# An antibody Fv against a helical face of a bacterial toxin

The site posed a problem of mixed chemistry. Along a helical stretch, exposed leucines and aromatic rings alternated with charged side chains, and the adjoining loops offered a tryptophan among polar groups. A binder had to cover greasy surface without stranding the nearby charges away from water. The target was the cytotoxic translational repressor of a bacterial toxin-antitoxin stability system.

Target sequence: MKWIIETTKKAGKQLNKLPESARLAYFTLAKEMELYGPYRTNWQHYGKLKNSDDCYHCHIVSGKPTYVVCWEIQDKKLKILEVYYVGTHENVPY

Starting Fv: VH: EVQLVESGGGLVQPGGSLRLSCAASGLTFSDYSMSWVRQAPGKGLEWVSVFTIGGNTYNADSVKGRFTISRDNSKNTLYLQMNSLRAEDTAVYYCARTLATNTLDVWGQGTTVTVSS VL: DIQMTQSPSSLSASVGDRVTITCRASQSPISIINWYQQKPGKAPKLLIYADDYLASGVPSRFSGSGSGTDFTLTISSLQPEDFAIYYCQEAKYNSHVITFGPGTKVDIK

A model of the two together, with the target as the first chain:
């Protein structure tokens, strides 16, 4: 069963503002999480966020600016996760 | 406006060497992985080499030990050093921006290498 | 080793036809596929990424689908500018190797 990738309203608005290269990278990350799950260890700077049970992040574009995605595993049994941030490194919520 | 321009192609004899260059405008090479992809006349696309954002390099088996990819950040230029050239290396060589997912979203127009006696 | 195949290798079609091109990866429980379009004398252009997302500026008559090892590019109503060679590419995650399919040539009639 594939993972369900949910997106907050805020992250959805952020996605609409991305430059094309970042949007391509984001949707590829999302497809990988759908097919292979939320543990994306070979994505740059992938890691678990220390102030959470199941929040994770990675960099999808390195550069000026660097773009970051943050997601939370909502339900491991039902395979549901939620992307809650897609934006520049300067404005990350952690 | 992102543009990639390859140069350095030409006619070379088997066993010879050639260095290809890829100059970029509108992007900084140190921010992206970059690949060389080639296409022999009338044939399909073949990935040749990648220079990753982290500075690692990887080559296709068909060119291992003969081709070396490198980057000069101060000149915003990617290189492909081709040694011990063979007739089957005859191709148009493209450089391409390579996203973390191995998606090649920006391509140059190519430079032609002909290896012939 | 991942090998990619495409079917058909070439086809002839008329403007307005629905065209379907298939791509198969030799191994993998799940693959992510990109599609590229190459017009004569030009560099390839990214057409579809991550199986089914259209690259910027790509008309809505193009679509991607598929799962597992079998993937399809569809042109719902072929236009004169769509006569080109189409390549699939497996973007296997956690690999630095890039593998292209052999291409499918779409010609006029």
């Amino acid at each position: 069963m594939k993972w369900i990738i949910e997106t907050t309203k805020k992250a959805g608005k952020q996605l609409n503002k991305l430059p094309e290269s970042a949007r391509l990278a984001y949707f590829t990350l999302a497809k990988e999480m759908e097919l292979y799950g939320p543990y994306r260890t070979n994505w740059q700077h992938y890691g678990k966020l220390k102030n959470s049970d199941d929040c994770y992040h990675c960099h999808i574009v390195s550069g000026k600016p660097t773009y970051v995605v943050c997601w939370e595993i909502q339900d491991k049994k039902l395979k549901i996760l939620e992307v809650y941030y897609v934006g520049t490194h300067e404005n990350v919520p952690y | 406006e992102v543009q990639l321009v390859e140069s350095g192609g030409g006619l070379v004899q088997p066993g010879g060497s050639l260095r290809l260059s890829c100059a970029a405008s509108g992007l900084t090479f140190s921010d992206y992985s970059m690949s060389w992809v080639r296409q022999a006349p009338g044939k399909g696309l073949e990935w040749v080499s990648v220079f990753t954002i982290g500075g690692n390099t990887y080559n296709a088996d068909s060119v291992k030990g003969r081709f070396t990819i490198s980057r000069d950040n101060s000149k915003n230029t990617l290189y492909l050093q081709m040694n011990s050239l063979r007739a089957e290396d005859t191709a148009v060589y493209y450089c391409a921006r390579t996203l973390a997912t191995n998606t090649l979203d920006v391509w140059g127009q190519g430079t032609t290498v002909t290896v012939s006696s | 080793d991942i090998q990619m195949t495409q079917s058909p290798s070439s086809l002839s079609a008329s403007v307005g036809d629905r065209v379907t091109i298939t791509c198969r990866a030799s191994q993998s429980p799940i693959s992510i596929i990109n599609w590229y379009q190459q017009k004569p004398g030009k560099a390839p252009k990214l057409l579809i990424y991550a199986d089914d997302y259209l690259a910027s500026g790509v008309p809505s008559r193009f679509s991607g689908s598929g799962s597992g090892t079998d993937f399809t590019l569809t042109i719902s109503s072929l236009q004169p500018e769509d006569f080109a060679i189409y390549y699939c590419q497996e973007a296997k995650y956690n690999s630095h190797v890039i593998t292209f399919g052999p291409g499918t040539k779409v010609d006029i009639k």

All structures and binding outcomes here came from a predictive model, and none was measured in an experiment. Numbering runs sequentially along each chain, with no antibody numbering scheme applied. Binder residues are marked HC (heavy chain) or LC (light chain), and unmarked residues belong to the target.

In the starting model, CDR-H3 lay against Leu24, Thr28 and Trp43, while CDR-H1 reached Ser62 and Gly63. The light chain followed the helical face from Glu20 to Tyr36, and its CDR-L3 met Asn42 and Trp43. A script chose the swaps, and each trial was built on and compared with the incumbent, the best design up to that point.

## CDR-H3 and the Glu20 edge

Trial 1 made HC T101Q in CDR-H3, where the threonine had packed against Thr28 and Trp43. The swap was predicted to be helpful, and the variant became the incumbent. HC Gln101 kept those contacts, reached Glu32 and formed a hydrogen bond to Asn42. Elsewhere, LC Pro29 settled against Tyr36. The longer side chain probably helped by carrying an amide out to polar partners beyond the reach of threonine.

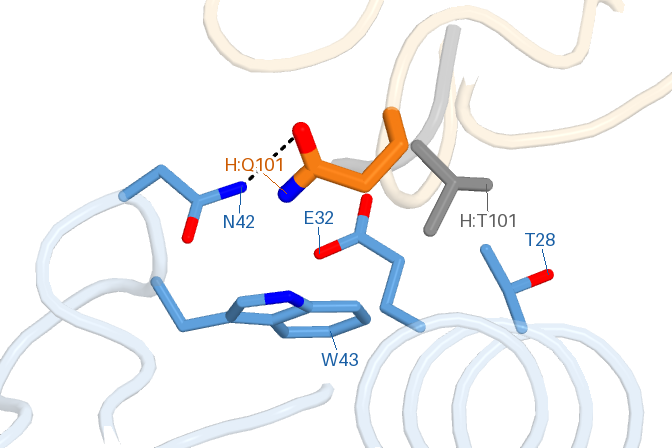
HC T101Q is shown with Thr28, Glu32, Asn42 and Trp43, with the old side chain in gray, the new one in orange and the target's residues in blue. These views use one predicted model apiece and draw its polar contacts as dashes; the discussion ignores those that don't recur across predictions.

In the same loop, HC Thr103 rested on Leu24, and trial 2 changed it with HC T103R. Computed binding went down sharply, and the model could no longer place the Fv with confidence. With no reliable contacts to inspect, the explanation was an inference: a long, charged side chain was probably a poor substitute for a compact one against leucine.

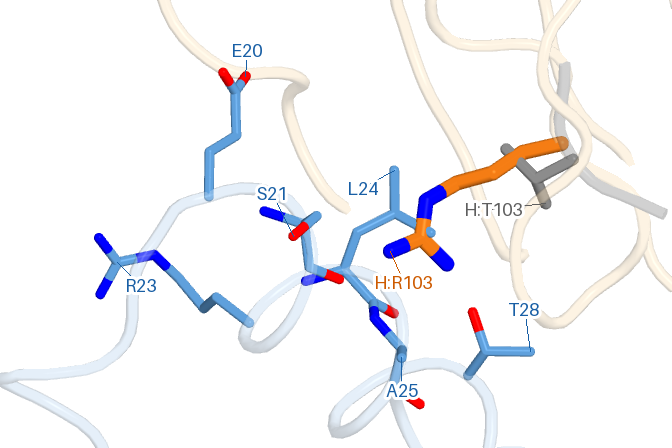
HC T103R, superposed on the earlier pose, is shown near Glu20, Ser21, Arg23, Leu24, Ala25 and Thr28.

Trial 3 introduced LC A55D in CDR-L2, at an alanine that only grazed Glu20. The predicted effect was strongly negative, and no dependable binding arrangement emerged. The aspartate would have put one carboxylate close to another, so repulsion was a plausible cause.

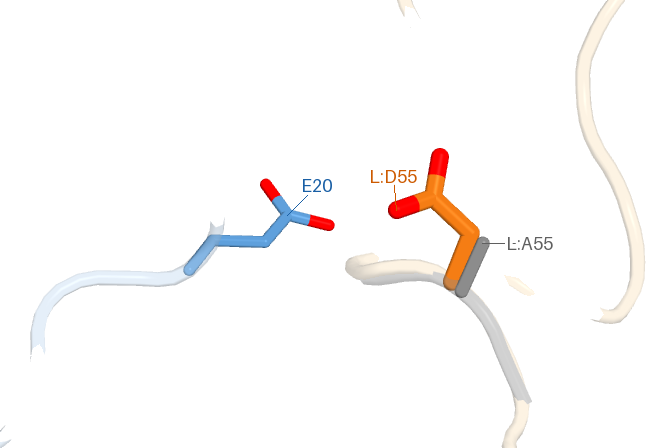
LC A55D, superposed on the earlier pose, is shown beside Glu20.

HC Q101L, in trial 4, replaced the glutamine that touched Thr28, Glu32 and Trp43 and hydrogen-bonded to Asn42. This variant scored far below the incumbent, with its placement uncertain. Leucine is similar in size to glutamine but has no polar group to offer Asn42 or Glu32. Since threonine had also supported a bound model, the position appeared to prefer a polar residue.

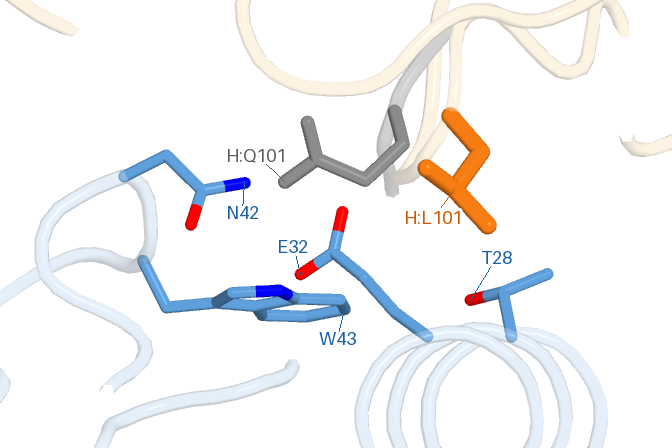
HC Q101L is shown among Thr28, Glu32, Asn42 and Trp43.

## The helical face from Leu24 to Lys31

Trial 5 tested LC A50H in CDR-L2, where the alanine lightly brushed Phe27, Thr28 and Lys31. The swap was predicted to diminish binding severely, and the complex lost its well-defined geometry. Light contact did not necessarily mean spare room. The methyl group sat close to the helix, in a gap that was probably too shallow for an imidazole ring.

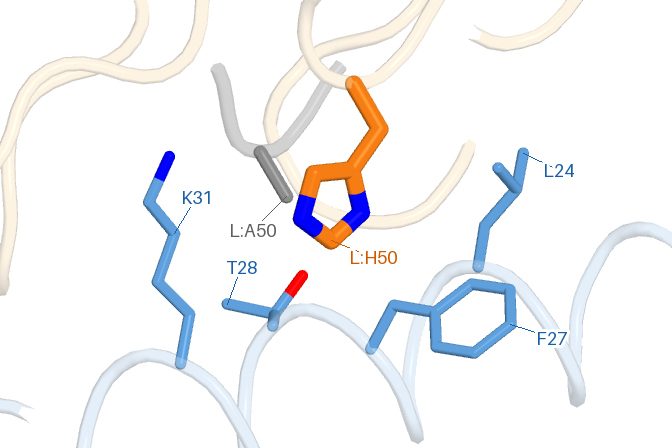
LC A50H is shown with Leu24, Phe27, Thr28 and Lys31.

Trial 6 combined LC A50R, at that same alanine, with LC D51T, at an aspartate lying against Lys31. Together they were predicted to be very harmful, and the Fv found no convincing position. The pair added bulk and positive charge near Lys31 while removing a negative charge. Either change could have been responsible.

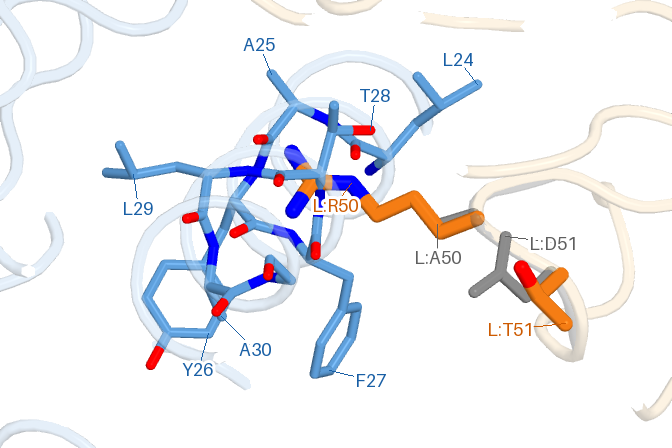
LC A50R and LC D51T, superposed on the earlier pose, are shown along the target from Leu24 to Lys31.

Two heavy-chain swaps came together in trial 7. HC Y32R replaced a CDR-H1 tyrosine in faint contact with Val61 and Ser62, and HC T103D replaced the threonine on Leu24. Computed binding fell steeply, leaving no trustworthy model of the complex. Aspartate against leucine would fit the idea that HC position 103 tolerated charge poorly, although the new arginine could also have done the damage.

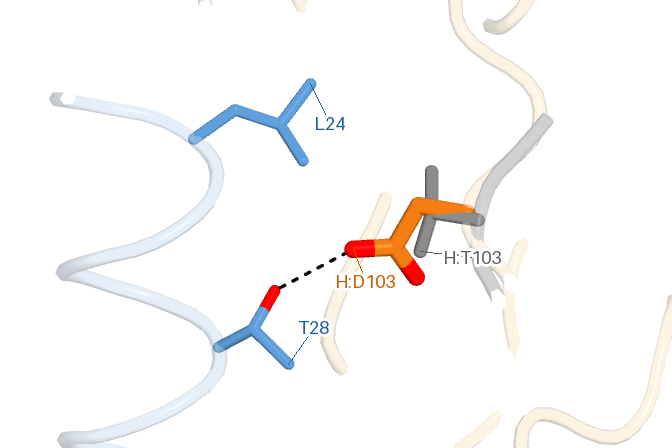
HC T103D is shown with Leu24 and Thr28.

In trial 8, LC Y53S shortened the CDR-L2 tyrosine that packed against Phe27. The variant scored well below the incumbent, a large drop, and was not docked reliably. Serine could not supply the broad face of a ring, and it probably left Phe27 uncovered.

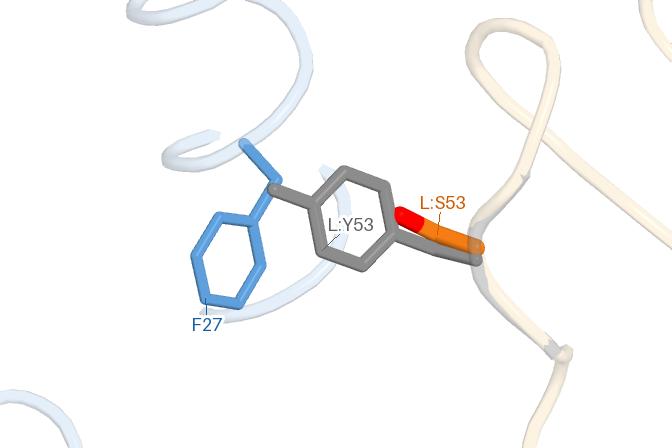
LC Y53S, superposed on the earlier pose, is shown beside Phe27.

The framework also took part in the interface, with LC Tyr49 lying on Leu24. Trial 9 made LC Y49E there. Its predicted effect was heavily negative, and the binding mode became uncertain. Glutamate likely gave up the ring's packing and brought a charge that was costly to bury, with nearby Arg23 apparently unable to compensate.

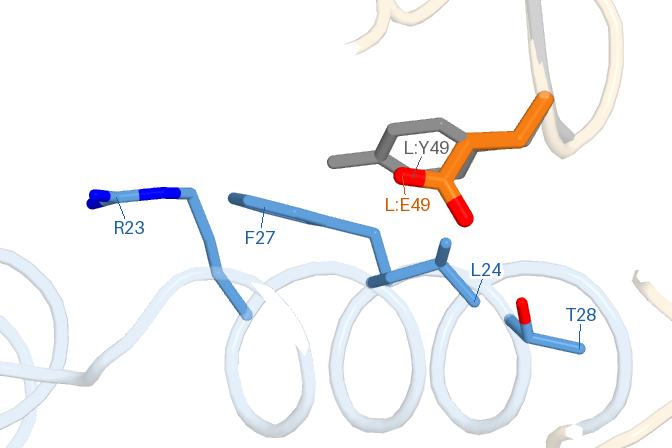
LC Y49E, superposed on the earlier pose, is shown near Arg23, Leu24, Phe27 and Thr28.

## CDR-L1 and the aromatic contacts

Trial 10 made LC S31T in CDR-L1, at a serine that just reached Tyr36. The swap was predicted to be harmless but brought no gain, so the incumbent stayed. The threonine touched Tyr36 just as lightly, and LC Pro29 lost its packing on that ring. The added methyl group seemed to find little to do at this edge.

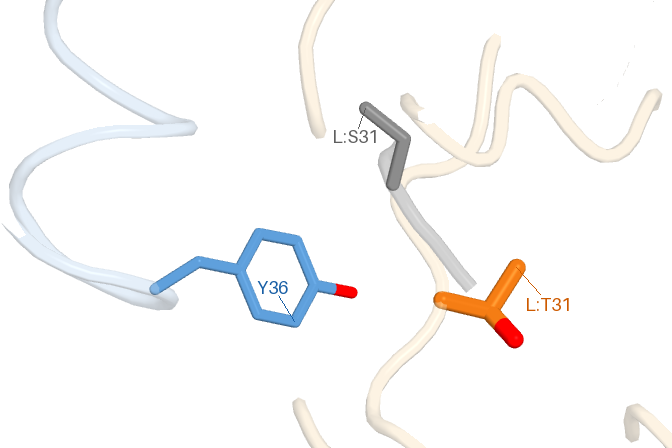
LC S31T is shown beside Tyr36, with the old binder superposed on the new pose.

Trial 11 paired HC T103V, at the threonine on Leu24, with LC Y53F, at the tyrosine on Phe27. Computed binding went down, though less drastically than with the earlier swaps at these positions. Both new residues kept their partners, but HC Gln101 lost its packing on Trp43 and LC Pro29 its packing on Tyr36. Each swap removed a hydroxyl while largely preserving shape. One or both hydroxyls may therefore have mattered, but the trial could not separate them.

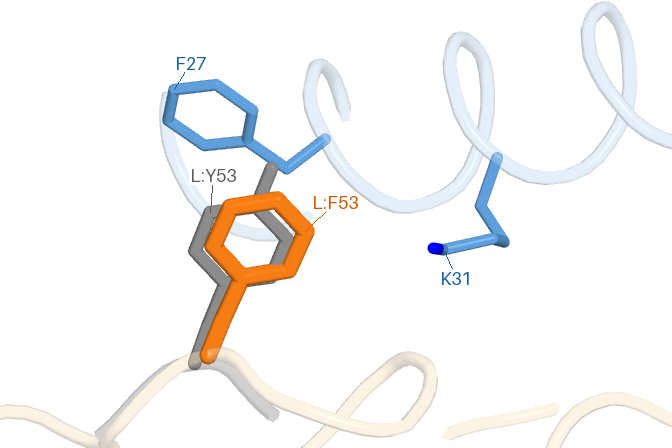
LC Y53F is shown with Phe27 and Lys31.

Trial 12 brought together HC Y32F, LC I30P and LC D51N. Beforehand, HC Tyr32 had skimmed Val61 and Ser62, the backbone of LC Ile30 had hydrogen-bonded to Tyr36, and LC Asp51 had lain against Lys31. The combination was predicted to boost binding and became the incumbent. LC Pro30 packed on Tyr36 in place of the hydrogen bond. HC Phe32 made only glancing contact with Ser21 and Val61, as did LC Asn51 with Lys31 and Leu35. Proline may have stiffened CDR-L1 while presenting its ring to the tyrosine, but no single swap could be credited.

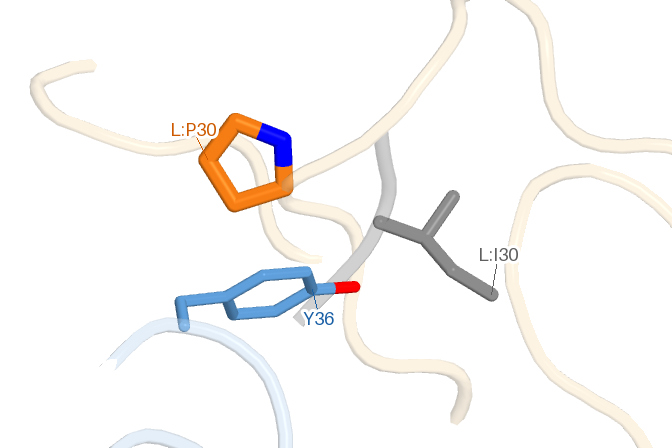
LC I30P is shown beside Tyr36.

## The surfaces around Thr28 and Leu24

Trial 13 changed two alanines. HC A100I replaced the one packed against Trp43, and LC A50D the one now packed against Thr28 and Lys31. The variant scored far below the incumbent and had no settled orientation on the target. Both swaps enlarged a residue at a close contact, so crowding was a likely cause. The chance of pairing an aspartate with Lys31 did not rescue the combination.

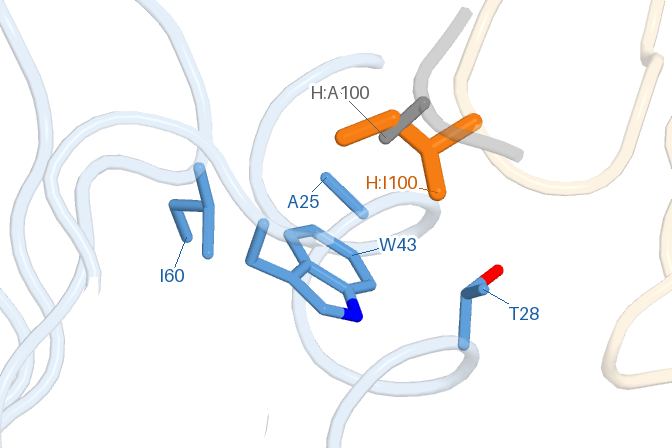
HC A100I is shown with Ala25, Thr28, Trp43 and Ile60.

Trial 14 returned to the framework tyrosine on Leu24 with LC Y49R. The swap was predicted to be severely harmful, and the model could not settle on a complex. Charges of both signs had now fared badly here, which suggested that the loss of a neutral, aromatic cover for Leu24 mattered more than the sign.

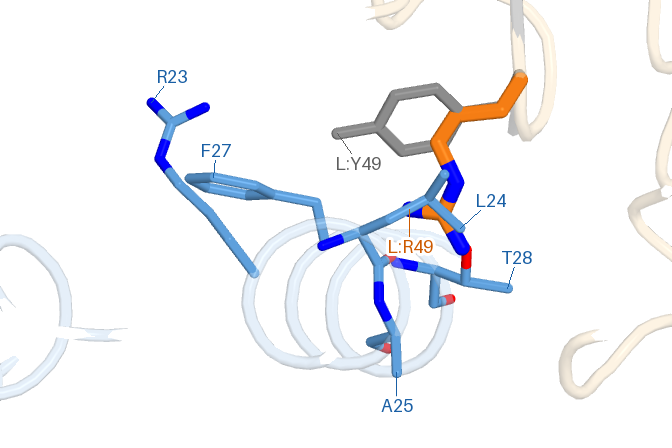
LC Y49R, superposed on the earlier pose, is shown near Arg23, Leu24, Ala25, Phe27 and Thr28.

## The loops facing Tyr36 and Lys31

LC P29I, in trial 15, altered a CDR-L1 proline that had no consistent contact with the target in the incumbent. The predicted effect was negative. The isoleucine made no lasting contact either, while LC Ala50 lost its packing on Thr28 and LC Tyr93 lost a hydrogen bond to Thr41. Local contacts did not explain the result, though a change in loop shape might have shifted the light chain.

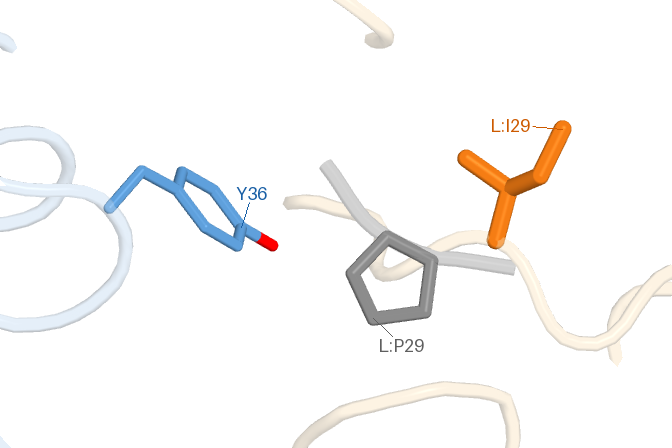
LC P29I is shown near Tyr36.

Trial 16 combined LC P29V, at that same proline, with LC A50H, at the alanine against Thr28 and Lys31. The pair was predicted to diminish binding greatly, and no credible bound structure resulted. The histidine had been enough to do this by itself in trial 5, making it the likelier cause and leaving the valine's effect unknown.

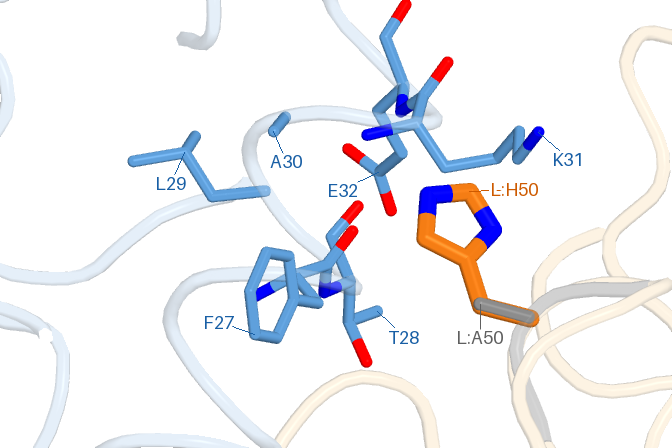
LC A50H, superposed on the earlier pose, is shown along the target from Phe27 to Glu32.

Trial 17 joined HC N102T, at a CDR-H3 asparagine without a stable target contact, to LC N51E, at the asparagine that brushed Lys31 and Leu35. Computed binding went up by a large margin, and the variant became the incumbent. HC Thr102 packed on Thr28, and LC Glu51 formed a salt bridge with Lys31. HC Ala100 also reached Thr28, while LC Pro30 gained packing on Leu35 and a backbone hydrogen bond to Tyr36. In exchange, HC Gln101 left Thr28, HC Asp31 left Gly63 and HC Ile53 left Ser62. The Fv seemed to sit more closely on the helix, although the share due to each swap was unresolved.

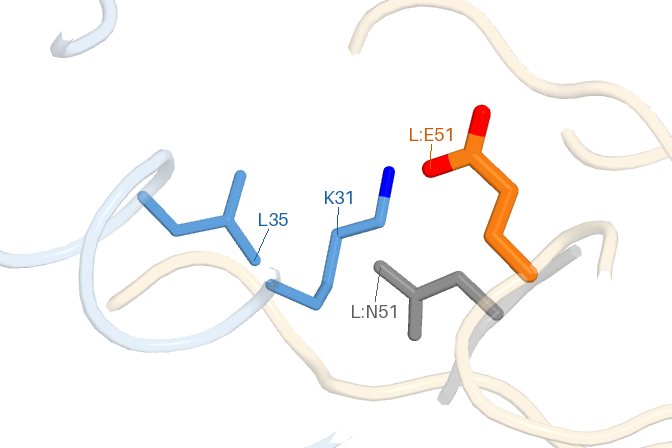
LC N51E is shown with Lys31 and Leu35.

Trial 18 made LC P29I, at a proline now just touching Tyr36, together with LC E51N, at the glutamate paired with Lys31. The variant scored about level with the incumbent, which was kept. LC Ile29 only grazed Tyr36, and LC Asn51 only grazed Lys31. HC Gln101 gained packing on Asn42 and a hydrogen bond to its backbone, and HC Asp31 regained Gly63. HC Thr102 lost its packing on Thr28, as did LC Pro30 on Tyr36. The salt bridge thus appeared dispensable in this setting. That pointed toward HC N102T as a source of the previous gain, though neither trial isolated it.

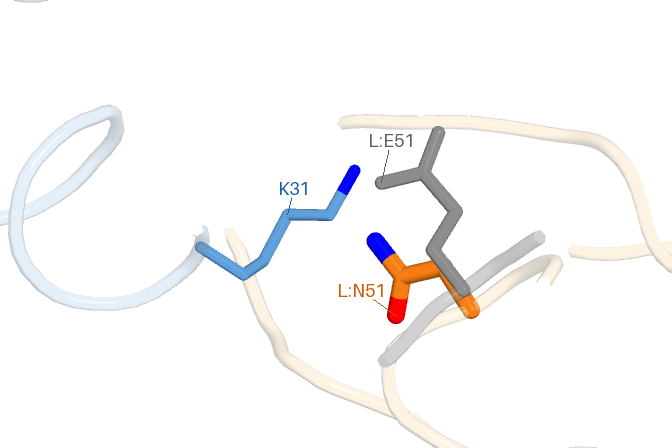
LC E51N is shown beside Lys31.

## What the site favored

The best design overall came from trial 17. It carried HC Y32F, T101Q and N102T with LC I30P and D51E, scored far above the start, and had a confidently predicted interface.

Final Fv: VH: EVQLVESGGGLVQPGGSLRLSCAASGLTFSDFSMSWVRQAPGKGLEWVSVFTIGGNTYNADSVKGRFTISRDNSKNTLYLQMNSLRAEDTAVYYCARTLAQTTLDVWGQGTTVTVSS VL: DIQMTQSPSSLSASVGDRVTITCRASQSPPSIINWYQQKPGKAPKLLIYAEDYLASGVPSRFSGSGSGTDFTLTISSLQPEDFAIYYCQEAKYNSHVITFGPGTKVDIK

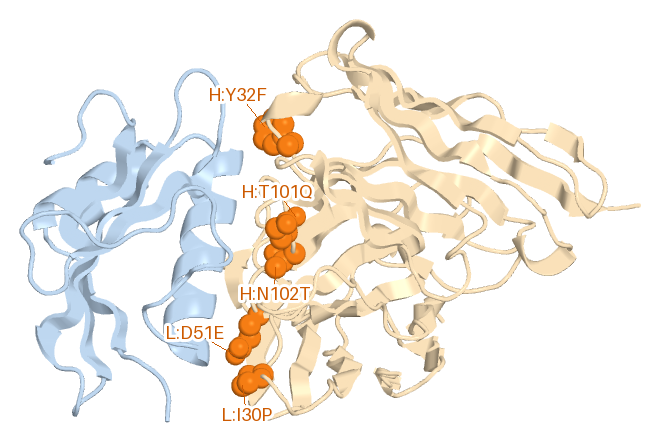
The whole final complex is shown with the target in pale blue, the binder in pale orange and the side chains that differ from the start as orange spheres.

The predictions favored neutral cover for the hydrophobic part of the helix. Leu24 was met by LC Tyr49, HC Leu99 and HC Thr103, and Phe27 by LC Tyr53. Both tyrosines and the threonine were best left in place, since even a conservative pair of swaps lowered computed binding. Around Thr28 and Trp43, the favored residues were compact: alanine at LC 50 and HC 100, and threonine at HC 102. HC 101 did best with a polar glutamine, although it held no steady contact in the final model.

Farther along, the favored design placed LC Pro30 against Leu35 and Tyr36, LC Ile32 against Lys31 and Glu32, and LC Tyr93 against Tyr36 and Asn42. Glutamate at LC 51 suited Lys31, but asparagine also served in a variant with comparable predicted binding.

The predictions argued most strongly against bulk at LC 50, charge at LC 49 or HC 103, loss of the ring at LC 53, leucine at HC 101, and an acidic side chain at LC 55 beside Glu20.